Substitutions in a minibinder against a rubrerythrin domain

The target was a rubrerythrin diiron-binding domain-containing protein from unclassified candidate division Zixibacteria.

Target sequence: MQIEKMTIEDILGVAVVTEIQGHRFYQNLSEKISNPVVKKRIEGLASDEARHQVMMEDLYRKIVGKEPQSLPQKGVPDIIKAIASLRVNDRTQVLGVLEMAIEAETTSAKFYQRGASIATDNKIRLIFEELEREEDGHFNYLVSERAALSGDLYWFSISDSAMMEE

Starting minibinder, 78 residues: QRLKFDLSNPDDFAAAVAFMIFYVAVQDFIENGDISKEEALKKLKKKYERQTKFYPGEGSKKKIKEVYDDAVEEVESQ

Structure prediction before any mutation:
């Protein structure tokens, strides 16, 4: 496995795929969250990933001179199934999904860091550095949520309390 | 030899996701002296099993295994 020998086309192709997966992951996760503050934050992560997807697709067109192909839906269904089957009152399942998200953000940040280190075009390098910083921000937020959830499942409890009060 | 992903091909989508995950895991092992080779191989196998669960098609599993086998070789060569 030799990332040092990857072309910029290879890097951009992998980046487009991972941003599509990240966007769909957070979008589906936010639909399961009833706490309005947390839901809005997770929707923000989904929005960031969608913006990253557009950025990587635009770079792909500019550098490679081709359209990135539309992705088949079959490549994503099982992550959607995992989120759809999430039992919102099950701490182990919720923490498990959060660990998946933290791992994905760590992975993406390190991938962009490596992409920046091998980029020869200064504009491409700066874009990868910006993406690394944004993924690091996502990581820091998710880690803080994991710490908070270890003692309490508040992602889902405010909705129940709010409904009882009204 | 060259990693080329046809983004319209679902097996290539699965391979690209797996490649990124295994690449980062291998780089973590290379850069962090606190991870033994045995521990790195165990972590890599767990990630491989998760990816084949997410992408269970035979074509996807084949390409994920090819990327996984390359990652294992890299860890073992260290």

All structures and binding effects described here came from computation, not from measurement.

The first variant carried Ala16Ile in the binder's first helix, where alanine lay against target Val17. It ranked level with the parent, the starting design, and was not kept. Isoleucine reached target Val14 as well, so there seemed to be room for a larger side chain but little reward.

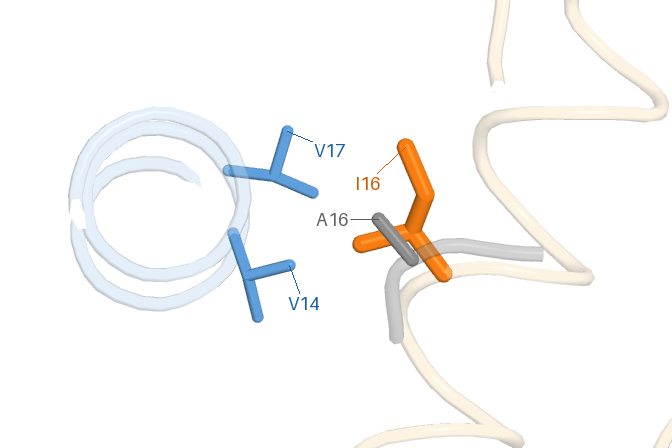
Ala16Ile beside target Val14 and Val17, with the old side chain gray, the new one orange and target residues blue. Throughout, dashed lines are the polar contacts of just the one model drawn; the text follows the consensus of the predictions, so the two can differ.

Phe5Val shortened a residue in the binder's opening loop that rested on target Val14. The change was predicted to be tolerated, without gain. Valine only grazed target Gly13, Val14 and Val17, suggesting that the ring had contributed little.

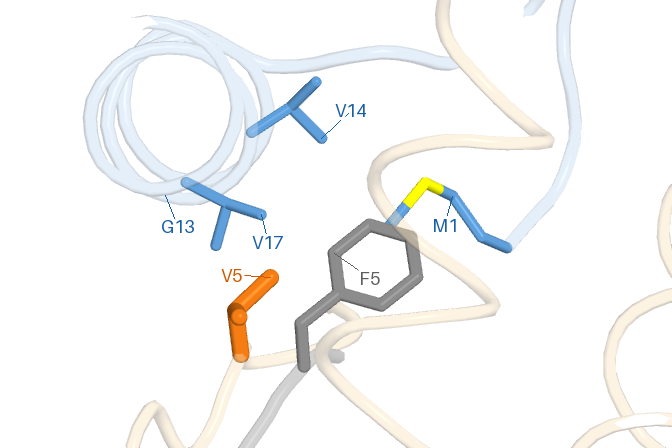
Phe5Val with target Met1, Gly13, Val14 and Val17.

Met20Leu, Phe54Arg and Pro56Arg came together. Binder Met20, in the first helix, lay among target Val14, Thr18, Thr107 and Phe111, while Phe54, in the second, touched target Met100, and the loop residue Pro56 met target Asp78. The variant ranked worse. No reliable binding arrangement emerged; new charges at packing positions might have been responsible, but so might the branched leucine.

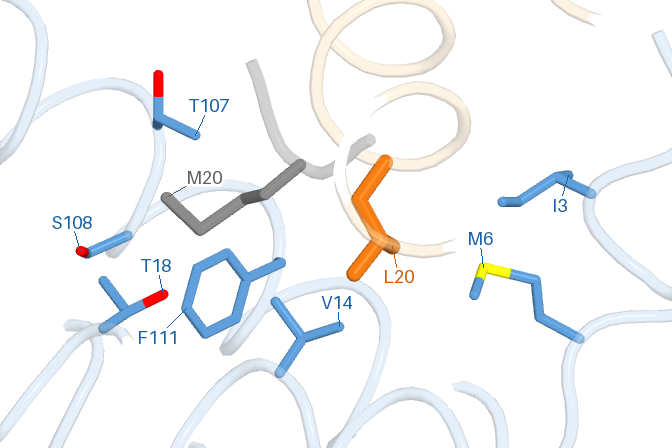
Met20Leu with target residues including Val14, Thr18, Thr107 and Phe111.

Arg2Leu, Asn9Trp and Lys47Tyr were combined next. Binder Arg2 touched target Thr7 and formed a salt bridge with Asp10, second-helix Lys47 paired with target Glu103, and Asn9 had no lasting partner. The modelled interface deteriorated severely. The binder could not be placed with confidence, leaving both the lost charges and the bulky new side chains under suspicion.

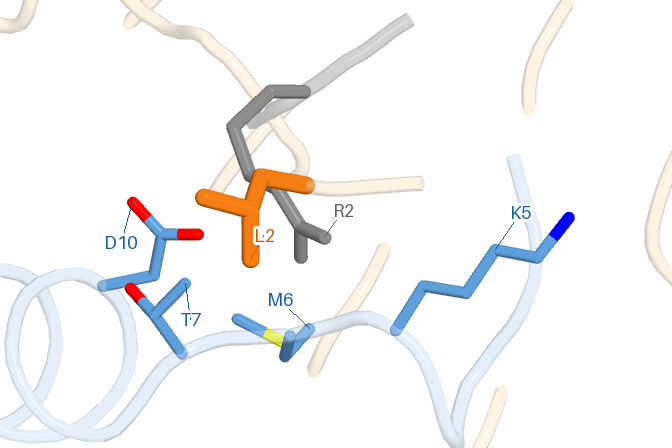
Arg2Leu with target Lys5, Met6, Thr7 and Asp10.

Arg2Val and Lys47Arg revisited those salt bridges, alongside Phe19Leu, whose original first-helix ring contacted target Met1, Met6 and Val14. The ranking hardly moved, and the parent stayed. The binder shifted: Val2 met target Lys5, Leu19 lay against Gln2, Ile3 and Met6, and Arg47 only brushed Glu103. Neither salt bridge appeared essential, so their loss alone probably did not explain the preceding result.

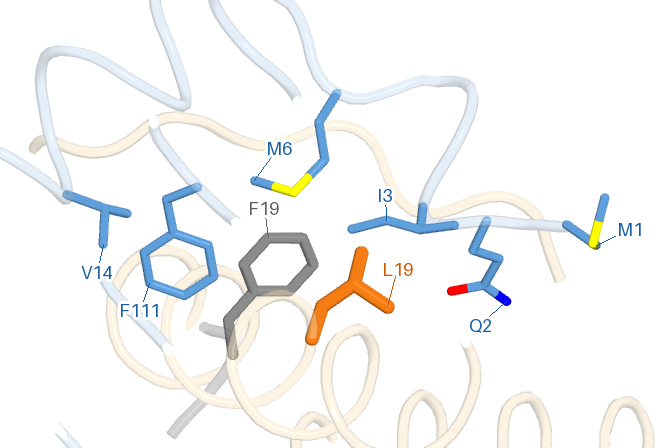
Phe19Leu with target Met1, Gln2, Ile3, Met6, Val14 and Phe111.

Another variant joined Met20Ala, Tyr23Trp and Tyr55Glu. Besides Met20's cluster, this affected first-helix Tyr23, which touched target Met1, Ile3 and Phe111 and hydrogen-bonded to Arg114, and loop Tyr55, which touched target Gly75 and hydrogen-bonded to Gln21. The set was predicted to be tolerated but no better. Ala20 retained only target Phe111, Trp23 covered Ile3, Lys110, Phe111 and Arg114, and Glu55 made only faint contact. The larger ring may have offset the smaller residue at 20.

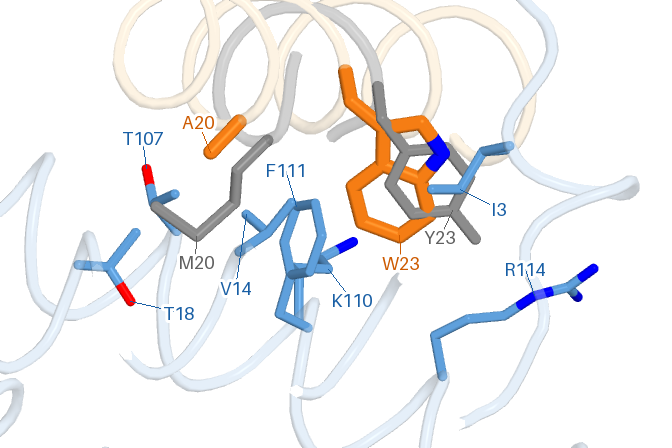
Tyr23Trp and Met20Ala with target residues including Ile3, Lys110, Phe111 and Arg114.

Phe19Arg alone replaced the ring that sat against target Met1, Met6 and Val14. It was predicted to be damaging, and the binder's placement became uncertain. Since leucine had been accepted here in a combination, the likely problem was a charge among nonpolar side chains.

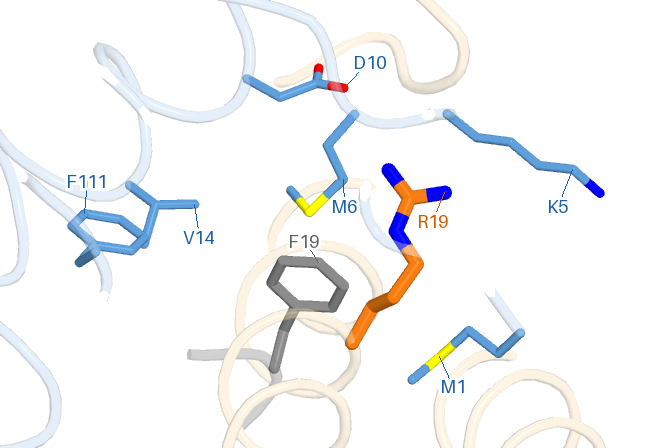
Phe19Arg with target residues including Met1, Met6 and Val14.

Leu3Ile, Asp28Glu and Ala71Tyr followed. Binder Leu3 skimmed target Met6 and Asp10, first-helix Asp28 formed a salt bridge with target Lys110, and third-helix Ala71 grazed target Met1. This variant ranked alongside the parent and was set aside. Binder Ile3 brushed target Gln2 and Lys5, Tyr71 leaned on Gln2, and Glu28 found no steady partner, suggesting another dispensable salt bridge.

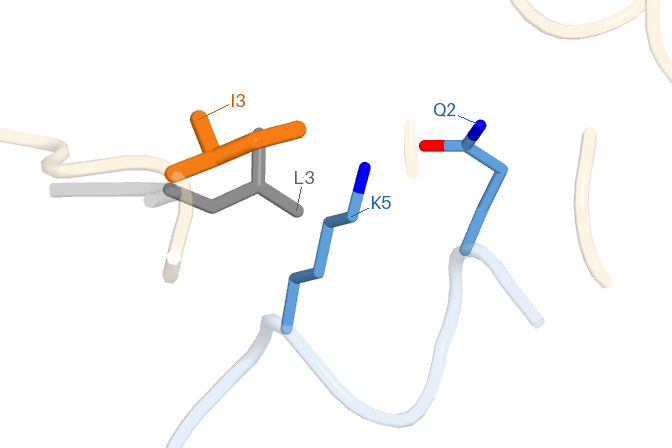
Leu3Ile near target Gln2 and Lys5, with the old binder overlaid on the new pose.

Val24Leu enlarged a first-helix residue seated against target Thr107 and Lys110. The modelled interface deteriorated, with no dependable pose to inspect. Leucine may have been too long for a spot so close to the target's helix.

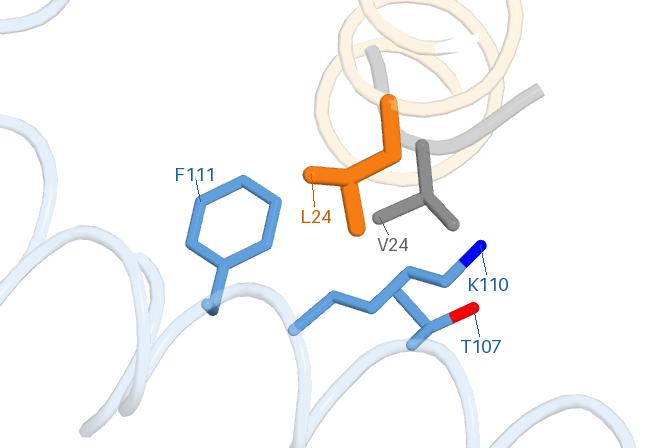
Val24Leu with target Thr107, Lys110 and Phe111.

Leu3Tyr, Ser8Ile and Met20Val altered Met20's cluster and two lightly engaged loop residues, Leu3 near target Met6 and Asp10, and Ser8 near target Ser70 and Pro72. The result ranked far worse. No convincing complex was obtained. Valine, which branches near the backbone and favors helices less than methionine or alanine, was a plausible but unproven cause.

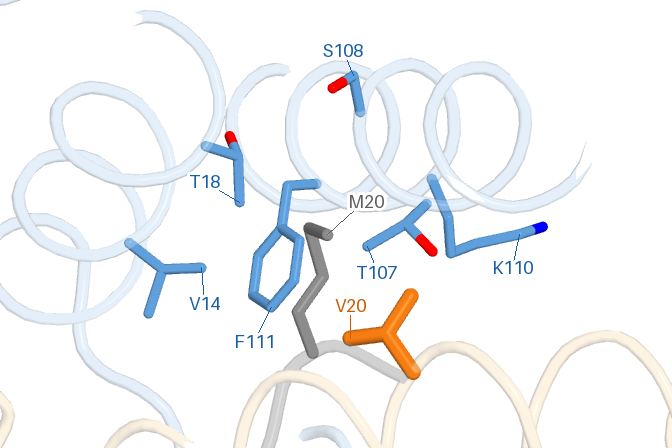
Met20Val with target residues including Val14, Thr18, Thr107 and Phe111.

Leu3Ala on its own trimmed the side chain that skimmed target Met6 and Asp10. It was predicted to be neutral. Alanine grazed target Thr7 and Asp10, and binder Arg2 lost its salt bridge, again suggesting that this tip of the binder mattered little.

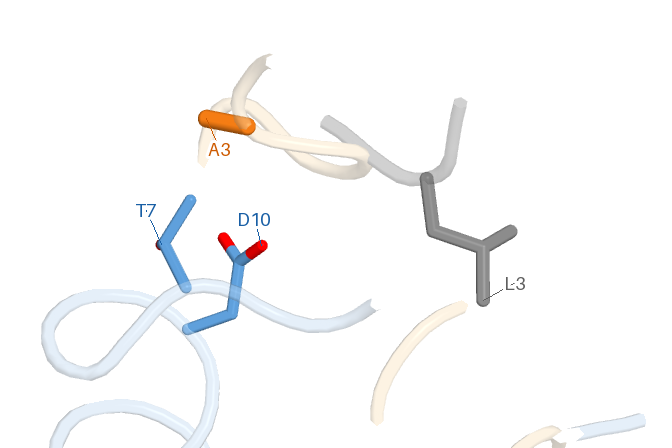
Leu3Ala near target Thr7 and Asp10, with the old binder overlaid on the new pose.

Tyr23Asp removed the ring that contacted target Met1, Ile3, Phe111 and Arg114. The variant ranked about the same, leaving the starting design as parent. In a shifted pose, aspartate still touched target Met1 and Ile3 and formed a salt bridge with Arg114, which perhaps compensated for the lost aromatic packing.

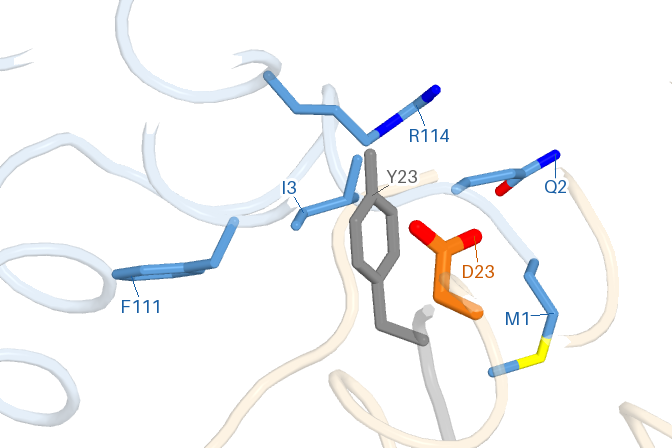
Tyr23Asp with target Met1, Gln2, Ile3, Phe111 and Arg114.

Ile21Tyr changed a first-helix residue that only just reached target Thr107. The modelled interface improved, and this variant became the parent. Tyrosine lay against target Glu103, Ala104 and Thr107, although binder Arg2 lost its salt bridge. The longer, flat side chain probably covered helix surface beyond isoleucine's reach.

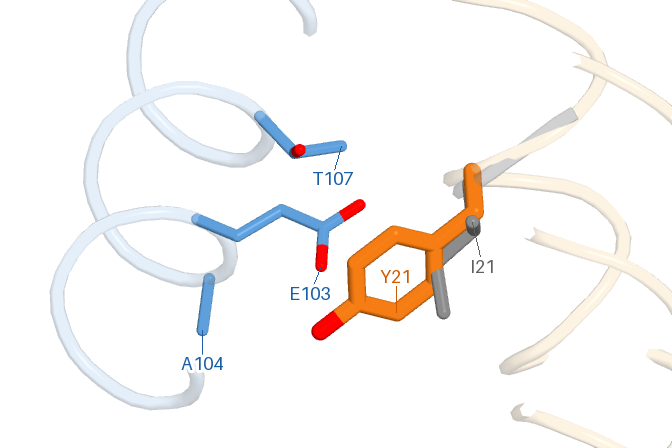
Ile21Tyr with target Glu103, Ala104 and Thr107.

Met20Gln replaced the methionine that, in this parent, contacted target Thr18, Thr107 and Phe111. It ranked worse. Glutamine kept those neighbors, added target Val14 and hydrogen-bonded to Thr18, while binder Asp28 lost its packing against target Lys110. The hydrogen bond probably did not repay the cost of taking an amide out of water and into a largely nonpolar site.

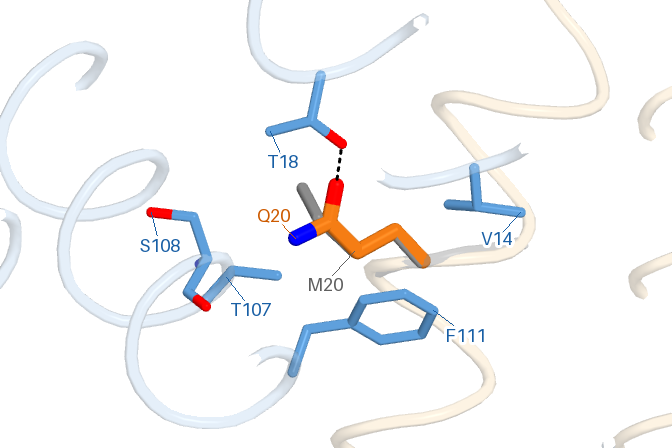
Met20Gln with target Val14, Thr18, Thr107, Ser108 and Phe111.

Val24Thr exchanged a methyl for a hydroxyl where valine now touched target Thr107, Lys110 and Phe111. It was predicted to be very damaging. Threonine kept the first two neighbors but lost Phe111, and binder Asp28 and Pro56 lost their packing against target Lys110 and Asp78, respectively. Taken with the leucine result, this suggested a site sensitive to both size and polarity.

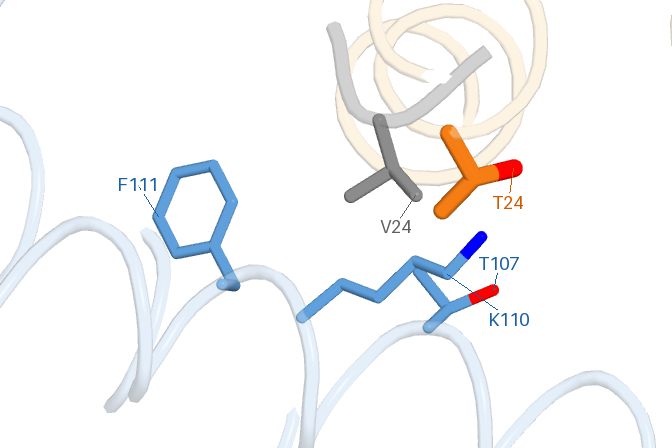
Val24Thr with target Thr107, Lys110 and Phe111.

Gln78Arg changed the binder's C-terminal residue, which had no persistent target contact. The substitution was predicted to be advantageous and joined Tyr21 in the parent. Arginine formed a salt bridge with target Glu4, while binder Val26 and Ile30 gained contact with target Met1 and Ile3, respectively. The charge pair may have helped settle the target's N-terminus against the binder.

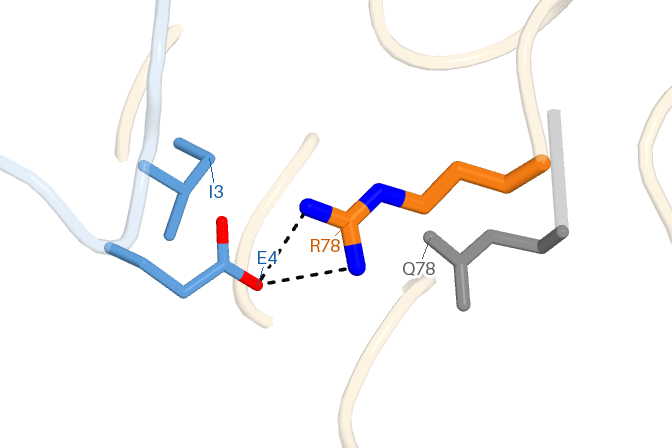
Gln78Arg with target Ile3 and Glu4.

Phe5His, Leu7Val and Gln27Met were made together. In the parent, Phe5 brushed target Val14 and Gln69, its loop neighbor Leu7 contacted target Val17, Gln69 and Leu71, and first-helix Gln27 grazed target Ile3 and Arg114. The variant ranked better, and all three were kept. His5 hydrogen-bonded to target Asp10 and the Glu9 backbone and lay against Gly13 and Tyr60. Val7 retained target Val17 and Gln69, Met27 settled onto target Ile3 and Arg114, and binder Asp70 gained a backbone hydrogen bond with target Met1. Histidine plausibly suited its polar surroundings and methionine the nonpolar Ile3, but their contributions could not be separated.

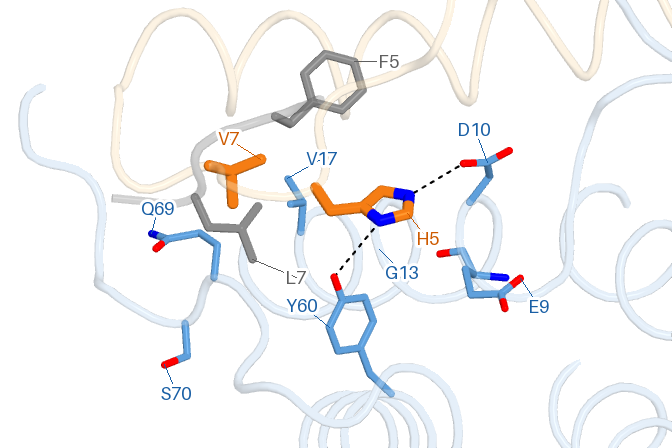
Leu7Val and Phe5His with target residues including Glu9, Asp10, Gly13, Val17, Tyr60 and Gln69.

That variant was the best overall. Carrying Phe5His, Leu7Val, Ile21Tyr, Gln27Met and Gln78Arg, it ranked far better than the start and had a confidently predicted interface.

Final sequence: QRLKHDVSNPDDFAAAVAFMYFYVAVMDFIENGDISKEEALKKLKKKYERQTKFYPGEGSKKKIKEVYDDAVEEVESR

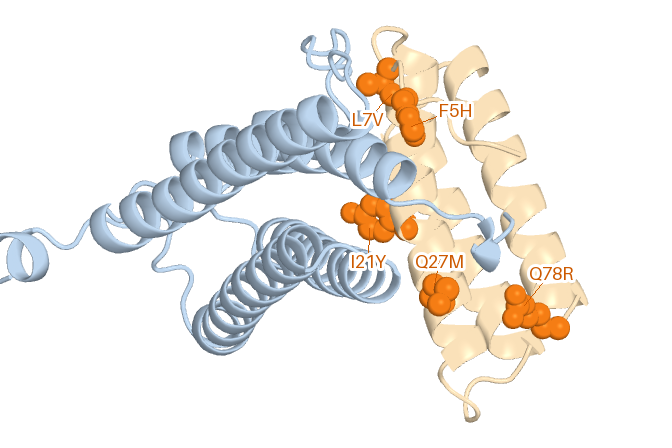
The final complex, with the target pale blue, the binder pale orange and side chains that differ from the start as orange spheres.

The predictions favored an interface carried by the binder's first helix: a nonpolar residue at 19 against target Met1, Met6 and Val14, methionine at 20 against Thr18, Thr107 and Phe111, tyrosine at 21 along Glu103, Ala104 and Thr107, and compact valine at 24 against Thr107, Lys110 and Phe111. At the edges, they favored arginine at 78 facing target Glu4 and, as a set, His5, Val7 and Met27. Binder positions 3, 16 and 23 were more forgiving, and the original salt bridges appeared individually less important than central packing. The changes they argued against were a positive charge at 19, an amide at 20, and a longer or more polar side chain at 24, even when, as with glutamine at 20, the model showed a new hydrogen bond.